The target is fatty acid-binding protein 1, liver-like, from Diadema, possibly a single domain of it: MPADFSGTWSIDKHDSFDALLDLLTVPAEKRPPFPITQLTVEITQKGDNMHIKSTTAQGCNDYSFDIGSEFETNLVVWMPKMKVTSAWEGDSVVLTNEQGFKLTRSLEGGQMVTTMGKGDTTAKVYFNKTS

The starting binder is a nanobody of 121 residues: QVQLVESGGGLVQAGGSLRLSCAASGFTISGYSAHWYRQAPGKEREWVAAINKGGDITHYADSVKGRFTISRDNAKNTVYLQMNSLKPEDTAVYYCNVTRYSYSRRYKDYWGQGTQVTVSS

This is the structural model for those sequences.
């Protein structure tokens, strides 16, 4: 049974996000101020279809995909647009691209944890469900 | 004594190629992401290409994808932009930028002085 990520999720804390911004080569003028305290992710999951709306202090964006498909997204407004392939890995939703970037959404102890990176560069963002 | 210096610009016919170099002195670029920007007369500066500190992740603006290649040689403290199939609309001053994010809401970055690229039809 796949996990259900539906809900409104607000950032709790993050780890190693500066290393992630360097990995993704986010231009200096587009980088958010740290710490990131305003990030809300609204997820609507219906079967294998997911709609995700990310809201930051710098703006919001949204995207939809069927799990198993390839699509383009920038995840949040200040990240680069990437072509990613989605899949289930156990109870987690995974996005990968051709350059080896991987994003994993998991449910851990009432939180959603988003793990992002490549190789030894790994960032985590922890979200609490608010609705 | 911290500097980035671009070189390799010049006049080239449409369809031609140029290789830009960006050499750093007074600091080591290995810990920095690198970018190329360009600014045509009367236009705002636009981002062109990016490469991460390890050299294994690159991104390009749609207008140059497939024609330009960013690369780096950390041992030579240098970033490159290989520009192929040049078009008159690629005419601009090209700027090298290296940057890294500071955890205290600040970033560190350095900019070169720019090098002129002119593509004649």
């Amino acid at each position: 049974m796949p996990a259900d990520f539906s809900g409104t999720w607000s950032i709790d804390k993050h780890d190693s996000f500066d290393a992630l911004l360097d990995l993704l080569t986010v231009p200096a003028e587009k980088r958010p101020p740290f710490p990131i305290t305003q990030l809300t992710v609204e997820i609507t999951q219906k079967g294998d279809n997911m709609h995700i709306k990310s809201t930051t202090a710098q703006g919001c964006n949204d995207y939809s995909f069927d799990i198993g498909s390839e699509f383009e997204t920038n995840l949040v407004v200040w990240m680069p647009k990437m072509k990613v392939t989605s899949a289930w890995e156990g109870d987690s939703v995974v996005l990968t691209n051709e350059q080896g970037f991987k994003l994993t959404r998991s449910l851990e102890g009432g939180q959603m944890v988003t793990t992002m990176g490549k190789g030894d560069t790994t960032a985590k963002v922890y979200f609490n469900k608010t609705s | 004594q911290v500097q980035l210096v671009e070189s390799g610009g010049g006049l080239v016919q449409a369809g031609g190629s140029l290789r830009l170099s960006c050499a750093a002195s007074g600091f080591t670029i290995s810990g920095y992401s690198a970018h190329w920007y360009r600014q045509a007369p009367g236009k705002e500066r636009e981002w062109v290409a990016a490469i991460n500190k390890g050299g294994d992740i690159t991104h390009y603006a749609d207008s140059v994808k497939g024609r330009f290649t960013i690369s780096r040689d950390n041992a030579k403290n240098t970033v490159y932009l290989q520009m192929n199939s040049l078009k008159p609309e690629d005419t601009a001053v090209y700027y090298c930028n290296v940057t890294r994010y500071s955890y205290s809401r600040r970033y560190k970055d350095y900019w070169g002085q720019g090098t002129q690229v002119t593509v004649s039809s």

Residues are numbered sequentially along each chain, not by an antibody scheme. The site combines the target's helices and loops from Asp18 to Phe34 with a neighbouring surface that includes Pro80, Gln99 and Lys118. Of the binder's three recognition loops, CDR1 starts out against target Asp22, Thr25 and Pro27, CDR2 reaches from target Thr25 across to Lys118, and CDR3 lies near target Asp18, Arg31 and Phe34.

All structures and outcomes here are computed predictions, and real binding may differ. Each round makes replacements in the best design so far, called the template.

## Round 1: position 51

Ile51 in CDR2 only grazes target Thr25. What follows from Ile51Leu, which keeps the size but moves the branch point?

Result: The variant is inferior by the score, and the starting design remains the template. No reliable binding pose is predicted. So faint a contact does not explain this, though isoleucine's shape may help support CDR2 from within.

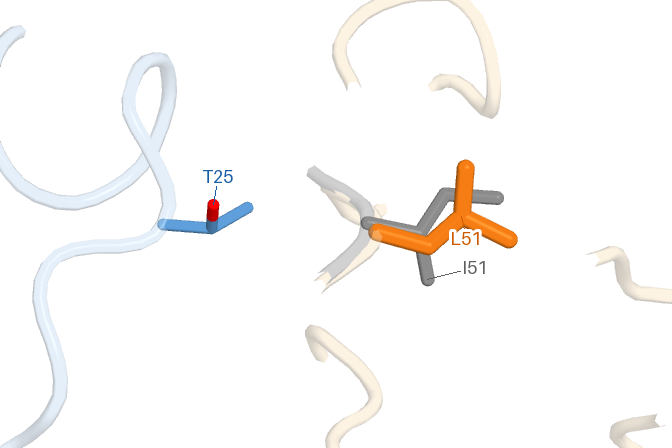
Ile51Leu beside target Thr25, with the old side chain gray, the new one orange and target residues blue. Only one of the repeated predictions is pictured each time, with dashes for its possible hydrogen bonds; a bond that most other predictions lack is treated as absent in the text.

## Round 2: position 50

Ala50 in CDR2 rests against target Thr25. How does Ala50Val, with two more methyl groups, compare?

Result: By the score it is far inferior, so alanine stays. The binder can no longer be placed with confidence. Probably the space against target Thr25 fits a methyl group but not a branched side chain.

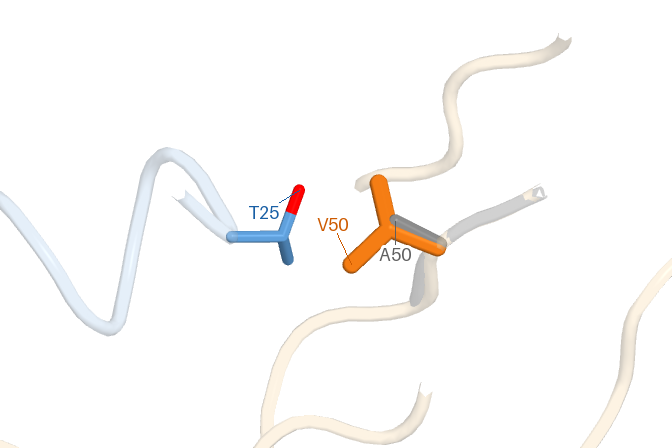
Ala50Val overlaid on the template's pose, with target Thr25.

## Round 3: position 52

Asn52 in CDR2 lies against target Leu23. What does the long, positive side chain of Asn52Arg do here?

Result: This replacement is far inferior by the score and is dropped. Its pose is uncertain. Arginine may be too bulky beside target Leu23, whose hydrocarbon side chain also offers nothing to a charge.

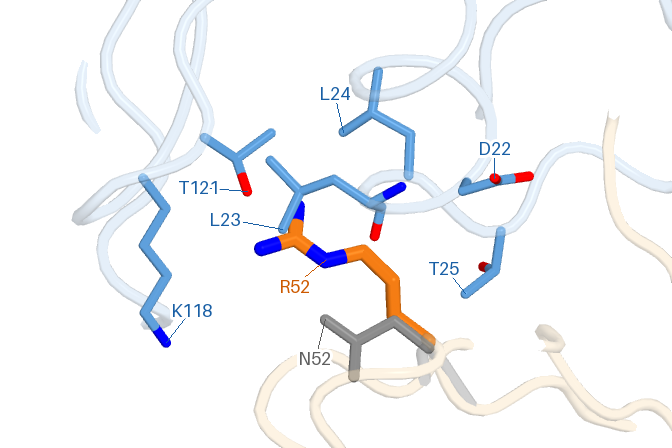
Asn52Arg overlaid on the template's pose, near target Asp22, Leu23, Thr25 and Lys118.

## Round 4: positions 57 and 101

Ile57 in CDR2 touches target Leu23 and Lys118. Tyr101 in CDR3 contacts target Asp18, Leu21, Arg31 and Phe34, and hydrogen-bonds to target Asp22 and the Pro32 backbone. How does Ile57Phe + Tyr101Ala fare?

Result: The pair is superior by the score and becomes the template. Phe57 nestles against target Leu23, Leu24, Gln99 and Phe101. Ala101 keeps the contact with target Asp18 and the bond from its own backbone to Asp22. Elsewhere, the binder's Asp56 backbone bonds to target Lys118, and Tyr107 meets target Arg31. The new ring plausibly fills a largely hydrophobic patch better, but neither replacement can be credited alone.

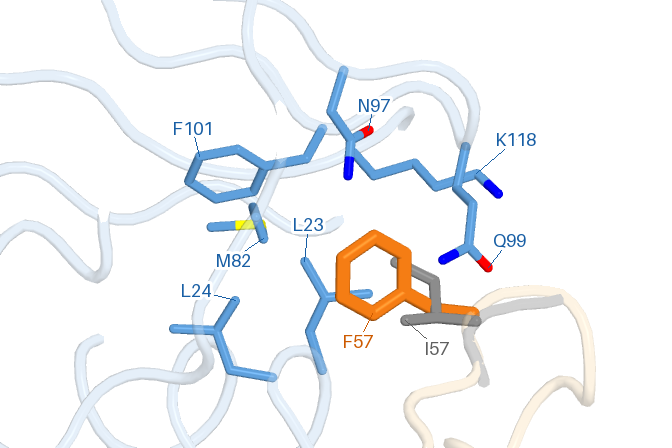
Ile57Phe among target Leu23, Leu24, Met82, Gln99, Phe101 and Lys118.

## Round 5: positions 57 and 102

Phe57 now sits against target Leu23, Leu24, Gln99 and Phe101, while Ser102 in CDR3 just brushes target Phe34. What comes of Phe57Ile + Ser102Arg?

Result: The template stands, since this pair is inferior by the score. Ile57 goes back to touching target Leu23 and Lys118, and Arg102 still only brushes target Phe34. Losing the ring is the likelier cause, although arginine may contribute.

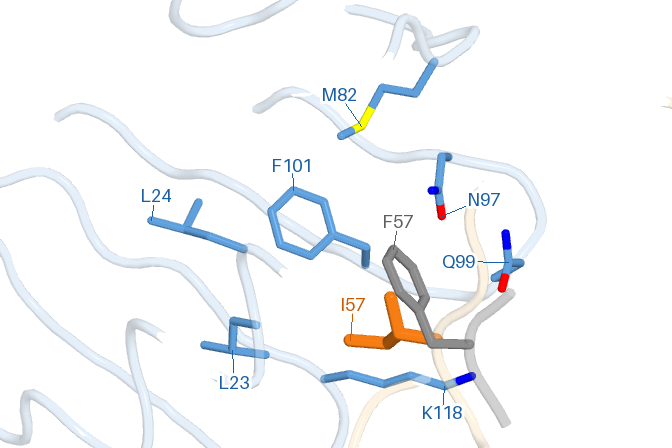
Phe57Ile among target Leu23, Leu24, Gln99, Phe101 and Lys118.

## Round 6: position 57

Phe57 lies on the patch around target Leu23 and Leu24, with target Lys118 nearby. How is the negative charge of Phe57Glu received?

Result: Glutamate proves far inferior by the score, and Phe57 is kept. No dependable pose emerges. Stripping water from a carboxylate among hydrophobic residues probably costs more than a nearby lysine could repay.

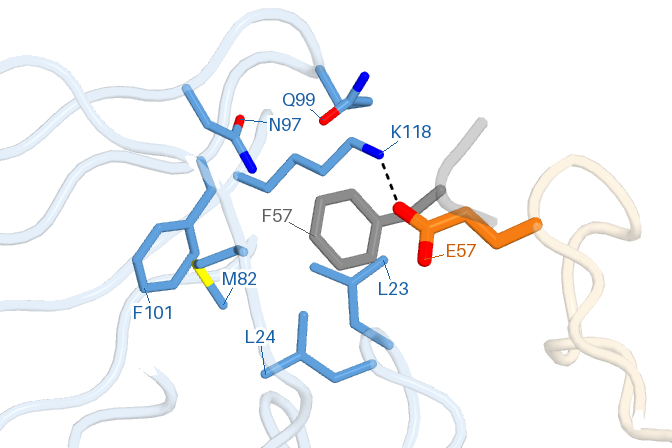
Phe57Glu with target Leu23, Leu24, Met82, Phe101 and Lys118.

## Round 7: position 107

Tyr107 in CDR3 leans on target Arg31 and hydrogen-bonds to the Pro32 backbone. What happens with Tyr107Glu, an acid in place of the ring?

Result: It is inferior by the score and is not carried forward. Glu107 finds no lasting partner, while binder Phe57 loses target Leu23 and binder Arg105 loses target Phe34. Opposite charge alone apparently cannot replace tyrosine's reach and flat surface.

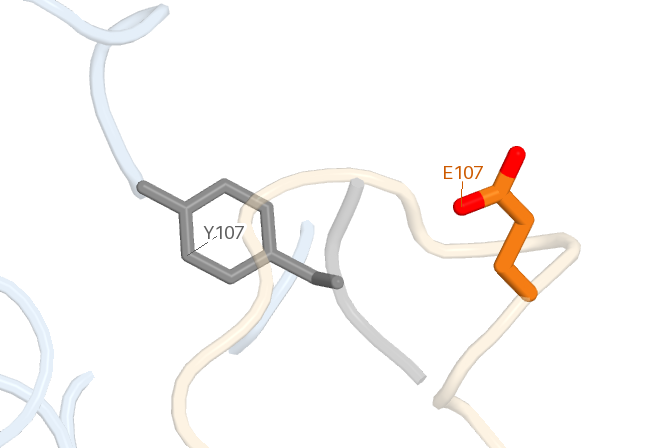
Tyr107Glu, with the template overlaid on the new pose and no target residue close enough to draw.

## Round 8: positions 56 and 101

Asp56 in CDR2 holds target Lys118 through packing, a salt bridge and a backbone hydrogen bond. Ala101 touches target Asp18 and bonds through its backbone to Asp22. Where does Asp56Ile + Ala101Glu lead?

Result: The design is far inferior by the score, leaving the template unchanged. It has no trustworthy pose. Either replacement could be responsible: one removes a charge pair, and the other puts an acid beside the target's aspartates.

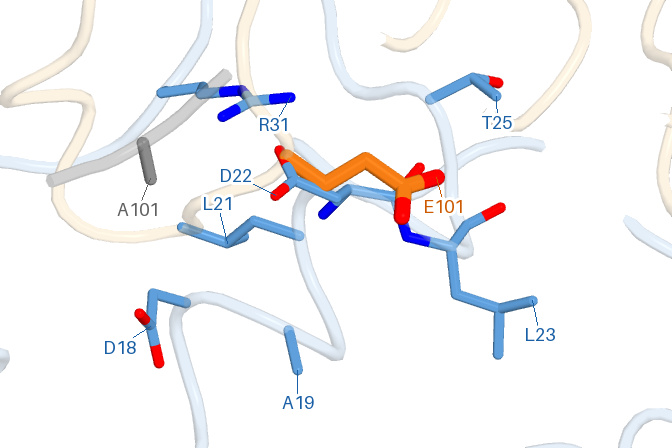
Ala101Glu overlaid on the template's pose, near target Asp18, Leu21, Asp22 and Arg31.

## Round 9: positions 101 and 107

Ala101 meets target Asp18 and Asp22, and Tyr107 meets target Arg31 and Pro32. What if both grow, as in Ala101Asn + Tyr107Trp?

Result: Far inferior by the score, the pair is set aside. The prediction does not settle on a pose, so contacts offer no explanation. Crowding around CDR3 by either residue is one possibility.

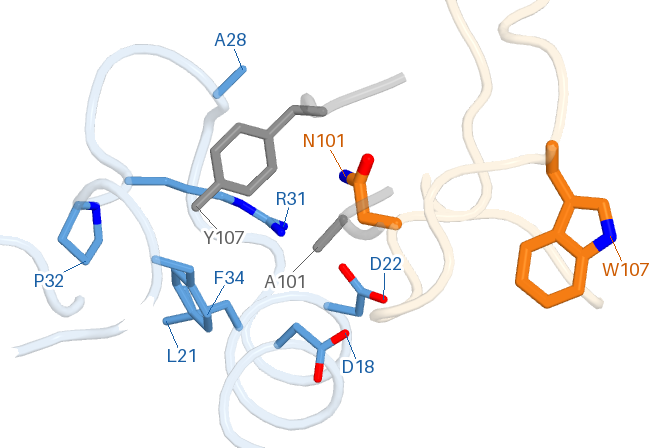
Ala101Asn + Tyr107Trp with target Asp18, Asp22, Arg31, Pro32 and Phe34.

## Round 10: position 108

Lys108 in CDR3 has no consistent contact with the target. What is the effect of Lys108Tyr?

Result: Tyrosine is superior by the score and enters the template. It makes no consistent contact either, but the pose shifts. Binder Asn52 and His59 gain hydrogen bonds to target Thr25, while Asp56 loses its backbone bond to target Lys118. Phe57 leaves target Leu23 and Phe101 and now lies against Leu24, Met82, Gln99 and Lys118. The benefit seems indirect, perhaps arising from the shape of CDR3.

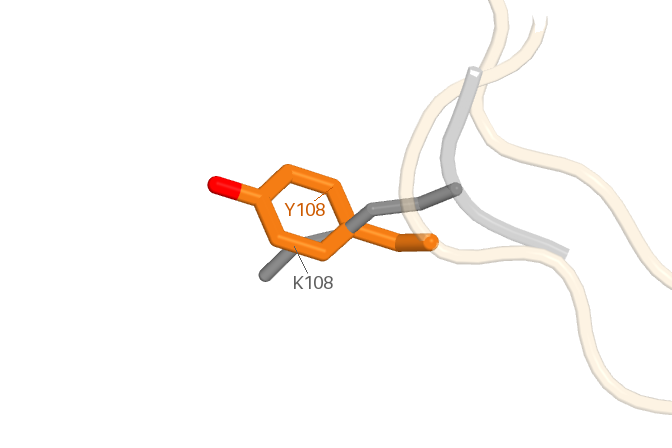
Lys108Tyr, with the earlier binder overlaid on the new pose and no target residue within drawing range.

## Round 11: positions 52 and 57

The Asn52 backbone bonds to target Thr25, and Phe57 contacts target Leu24, Met82, Gln99 and Lys118. How does Asn52Arg + Phe57Trp do in this pose?

Result: By the score the pair is far inferior, and neither replacement is kept. The binder's placement is unreliable. Asn52Arg alone behaved similarly in round 3, so this says little about tryptophan itself.

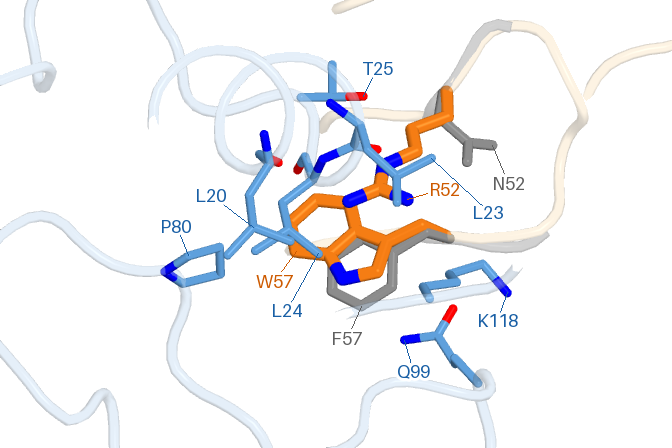
Asn52Arg + Phe57Trp overlaid on the template's pose, with target Leu23, Leu24, Thr25, Gln99 and Lys118.

## Round 12: positions 52 and 106

Asn52 bonds to target Thr25, while Arg106 in CDR3 skims target Ala28 and Glu29. What does Asn52His + Arg106Ser bring?

Result: The template stays, as the variant is far inferior by the score. His52 keeps the backbone bond and touches target Leu23, whereas Ser106 has no stable contact. Phe57 regains target Leu23 and Phe101, but His59 loses its bond to target Thr25, and Ser33 and Asp56 lose packing against target Thr25 and Lys118 respectively. The weaker hold around Thr25 may matter most, though the replacements cannot be separated.

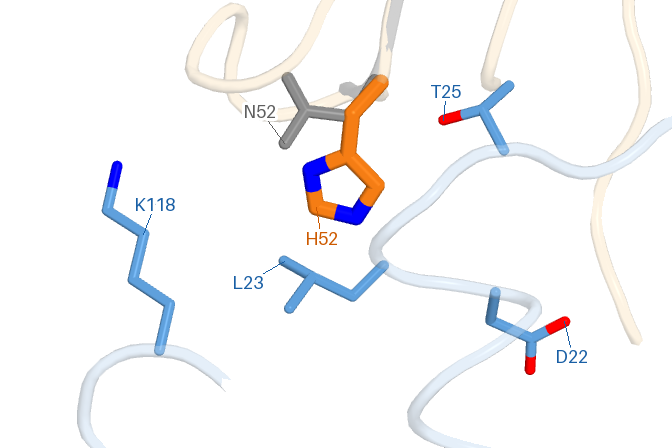
Asn52His with target Asp22, Leu23, Thr25 and Lys118.

## Round 13: position 101

In the current template, Ala101 scarcely reaches target Asp22. What happens when Ala101Tyr restores the starting residue?

Result: The change is inferior by the score, so the template keeps alanine. Tyr101 makes only glancing contact with target Asp22 and Arg31. In this setting the ring seems to add bulk without recovering its original packing.

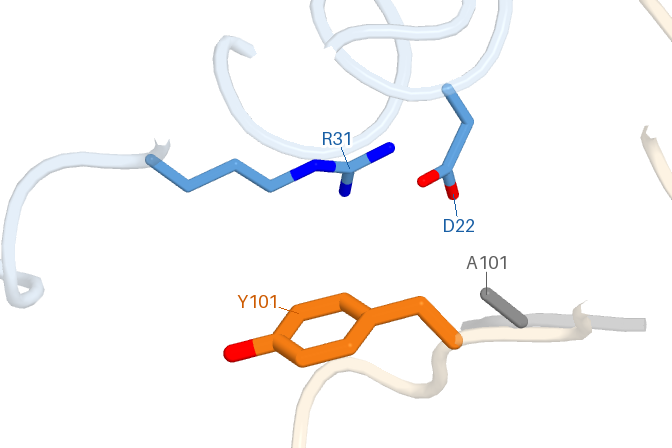
Ala101Tyr beside target Asp22 and Arg31.

## Round 14: position 56

Asp56 lies against target Lys118 and forms a salt bridge with it. How does Asp56Asn, similar in shape but neutral, compare?

Result: Asparagine is far inferior by the score, and aspartate remains. Asn56 still touches target Lys118 and adds a backbone hydrogen bond, but the salt bridge is gone. The pose shifts, separating framework Tyr37 and Trp47 from target Glu29 and Pro27 respectively. Since the shape hardly changes, the charge probably anchors the binder.

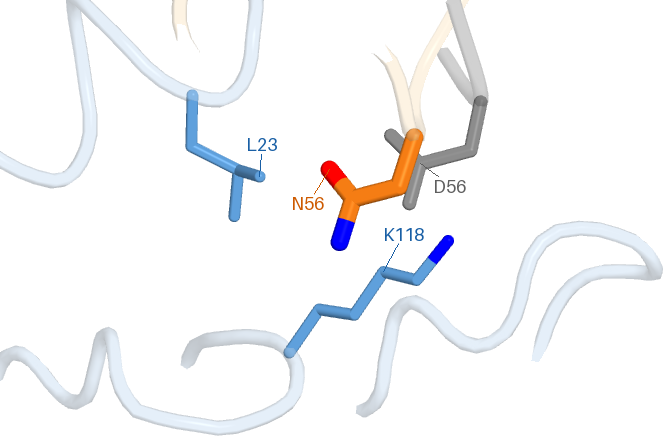
Asp56Asn beside target Leu23 and Lys118.

## Round 15: position 106

Arg106 makes only marginal contact with target Ala28 and Glu29. What does Arg106Tyr change?

Result: The variant is far inferior by the score and is discarded. Tyr106 has no persistent contact. Binder Asn52 and His59 lose their bonds to target Thr25, and Trp47 leaves target Pro27. Round 12 also removed this arginine, which suggests that it helps orient the binder, perhaps through attraction to target Glu29.

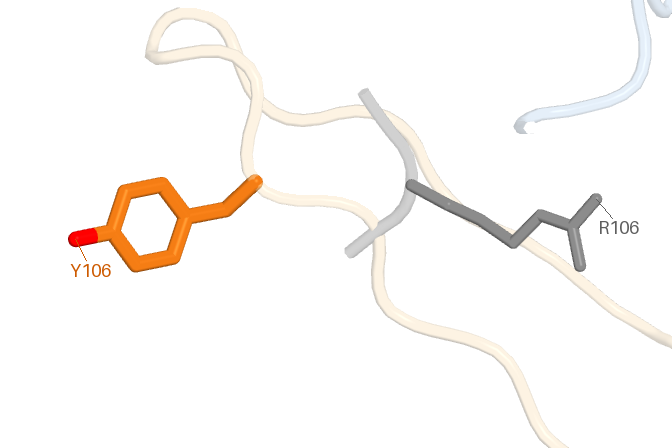
Arg106Tyr, with the template overlaid on the new pose and no target residue near enough to show.

## Round 16: position 51

Ile51 still only grazes target Thr25. How does the aromatic ring of Ile51Phe fare?

Result: Isoleucine stays, because phenylalanine is far inferior by the score. As with leucine, no convincing pose is found. Both replacements are hydrophobic, so this position appears to need a particular shape as well.

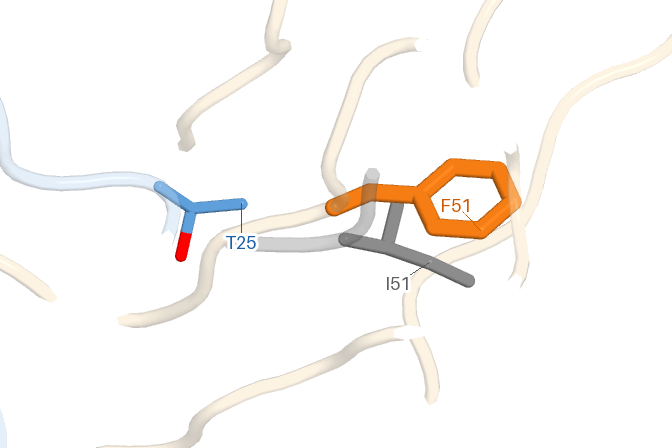
Ile51Phe beside target Thr25.

## Round 17: position 103

Tyr103 in CDR3 lightly brushes target Asp18, Asp22 and Arg31. What follows from Tyr103Arg?

Result: By the score this design is superior, and it becomes the template. Arg103 has no lasting target contact, but binder Tyr107 gains a hydrogen bond to target Arg31. Longer-range attraction to the target's aspartates or a change in loop shape could help, though the contacts establish neither.

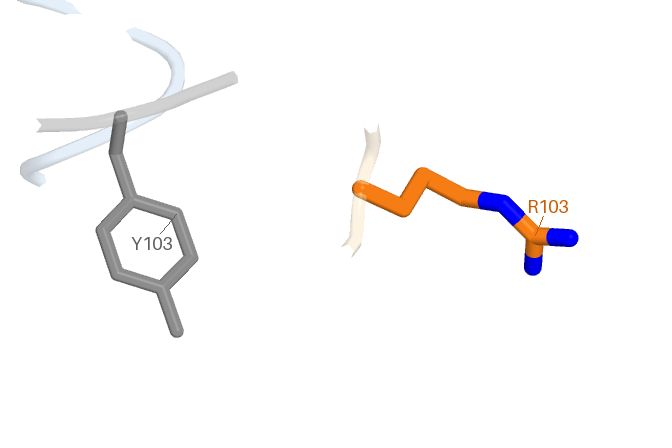
Tyr103Arg, with the earlier binder overlaid on the new pose and no target residue close enough to draw.

## Round 18: positions 99 and 101

Thr99 in CDR3 makes no regular target contact, and Ala101 hardly reaches target Asp22. What comes of Thr99Ile + Ala101Tyr?

Result: The pair is superior by the score and is carried forward. Ile99 has no regular contact either, but Tyr101 now settles against target Asp22 and Arg31. Binder Trp47 gains contact with target Lys30, while Tyr107 loses its bond to target Arg31. Since Ala101Tyr alone was inferior in round 13, its value seems to depend on its neighbours: Ile99, Arg103 or both may position the ring. Ile99 could also help independently.

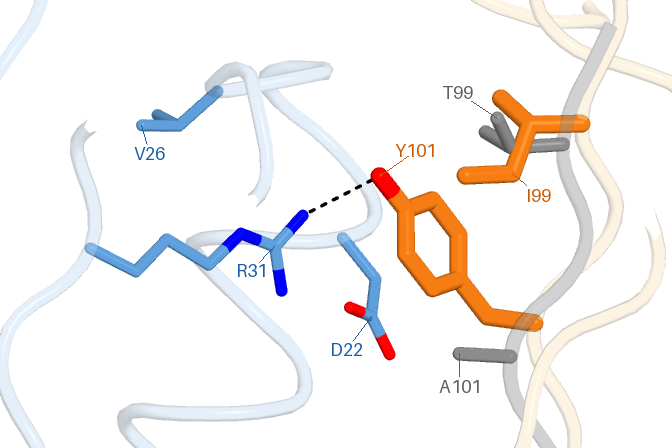
Thr99Ile + Ala101Tyr with target Asp22, Val26 and Arg31.

## What the predictions favor

The round 18 design is the best overall, far superior to the start by the score. Its net changes are Ile57Phe + Thr99Ile + Tyr103Arg + Lys108Tyr.

Its sequence is: QVQLVESGGGLVQAGGSLRLSCAASGFTISGYSAHWYRQAPGKEREWVAAINKGGDFTHYADSVKGRFTISRDNAKNTVYLQMNSLKPEDTAVYYCNVIRYSRSRRYYDYWGQGTQVTVSS

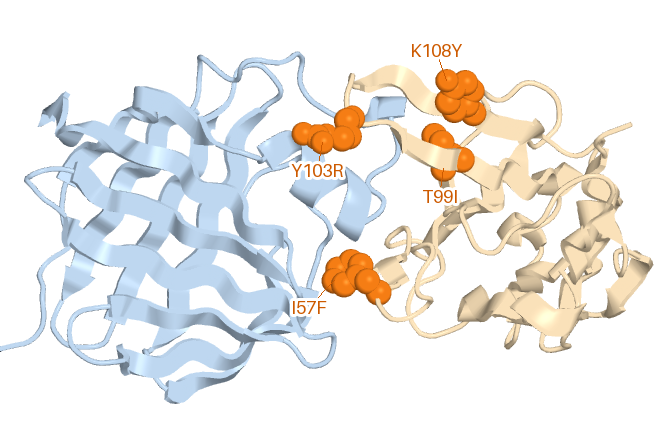
The whole final complex, with the target pale blue, the binder pale orange and side chains that differ from the start as orange spheres.

The predicted interface rests largely on CDR2, CDR1 and the framework. The predictions favor a negative charge at binder position 56 for target Lys118, and phenylalanine at 57 for the patch around target Leu24, Pro80 and Met82. Binder Ser33, His35, a small Ala50 and His59 surround target Thr25, while Thr58 hydrogen-bonds to target Gln99. In the framework, which no round altered, aromatic Tyr37 meets target Glu29 and Trp47 meets target Pro27 and Lys30. Binder Asp62 and Lys65 form salt bridges with target Lys81 and Glu72 respectively.

In CDR3, Arg105 lies against target Phe34, and Tyr101 against target Asp22 and Arg31, a tyrosine favored in the company of Ile99 and Arg103. Ile51, Arg106 and Tyr108 are also preferred in the binder despite little or no direct contact. The predictions argue against enlarging binder positions 50 or 52, reshaping 51, neutralizing 56, removing Arg106, or placing an acid at 57 or 107.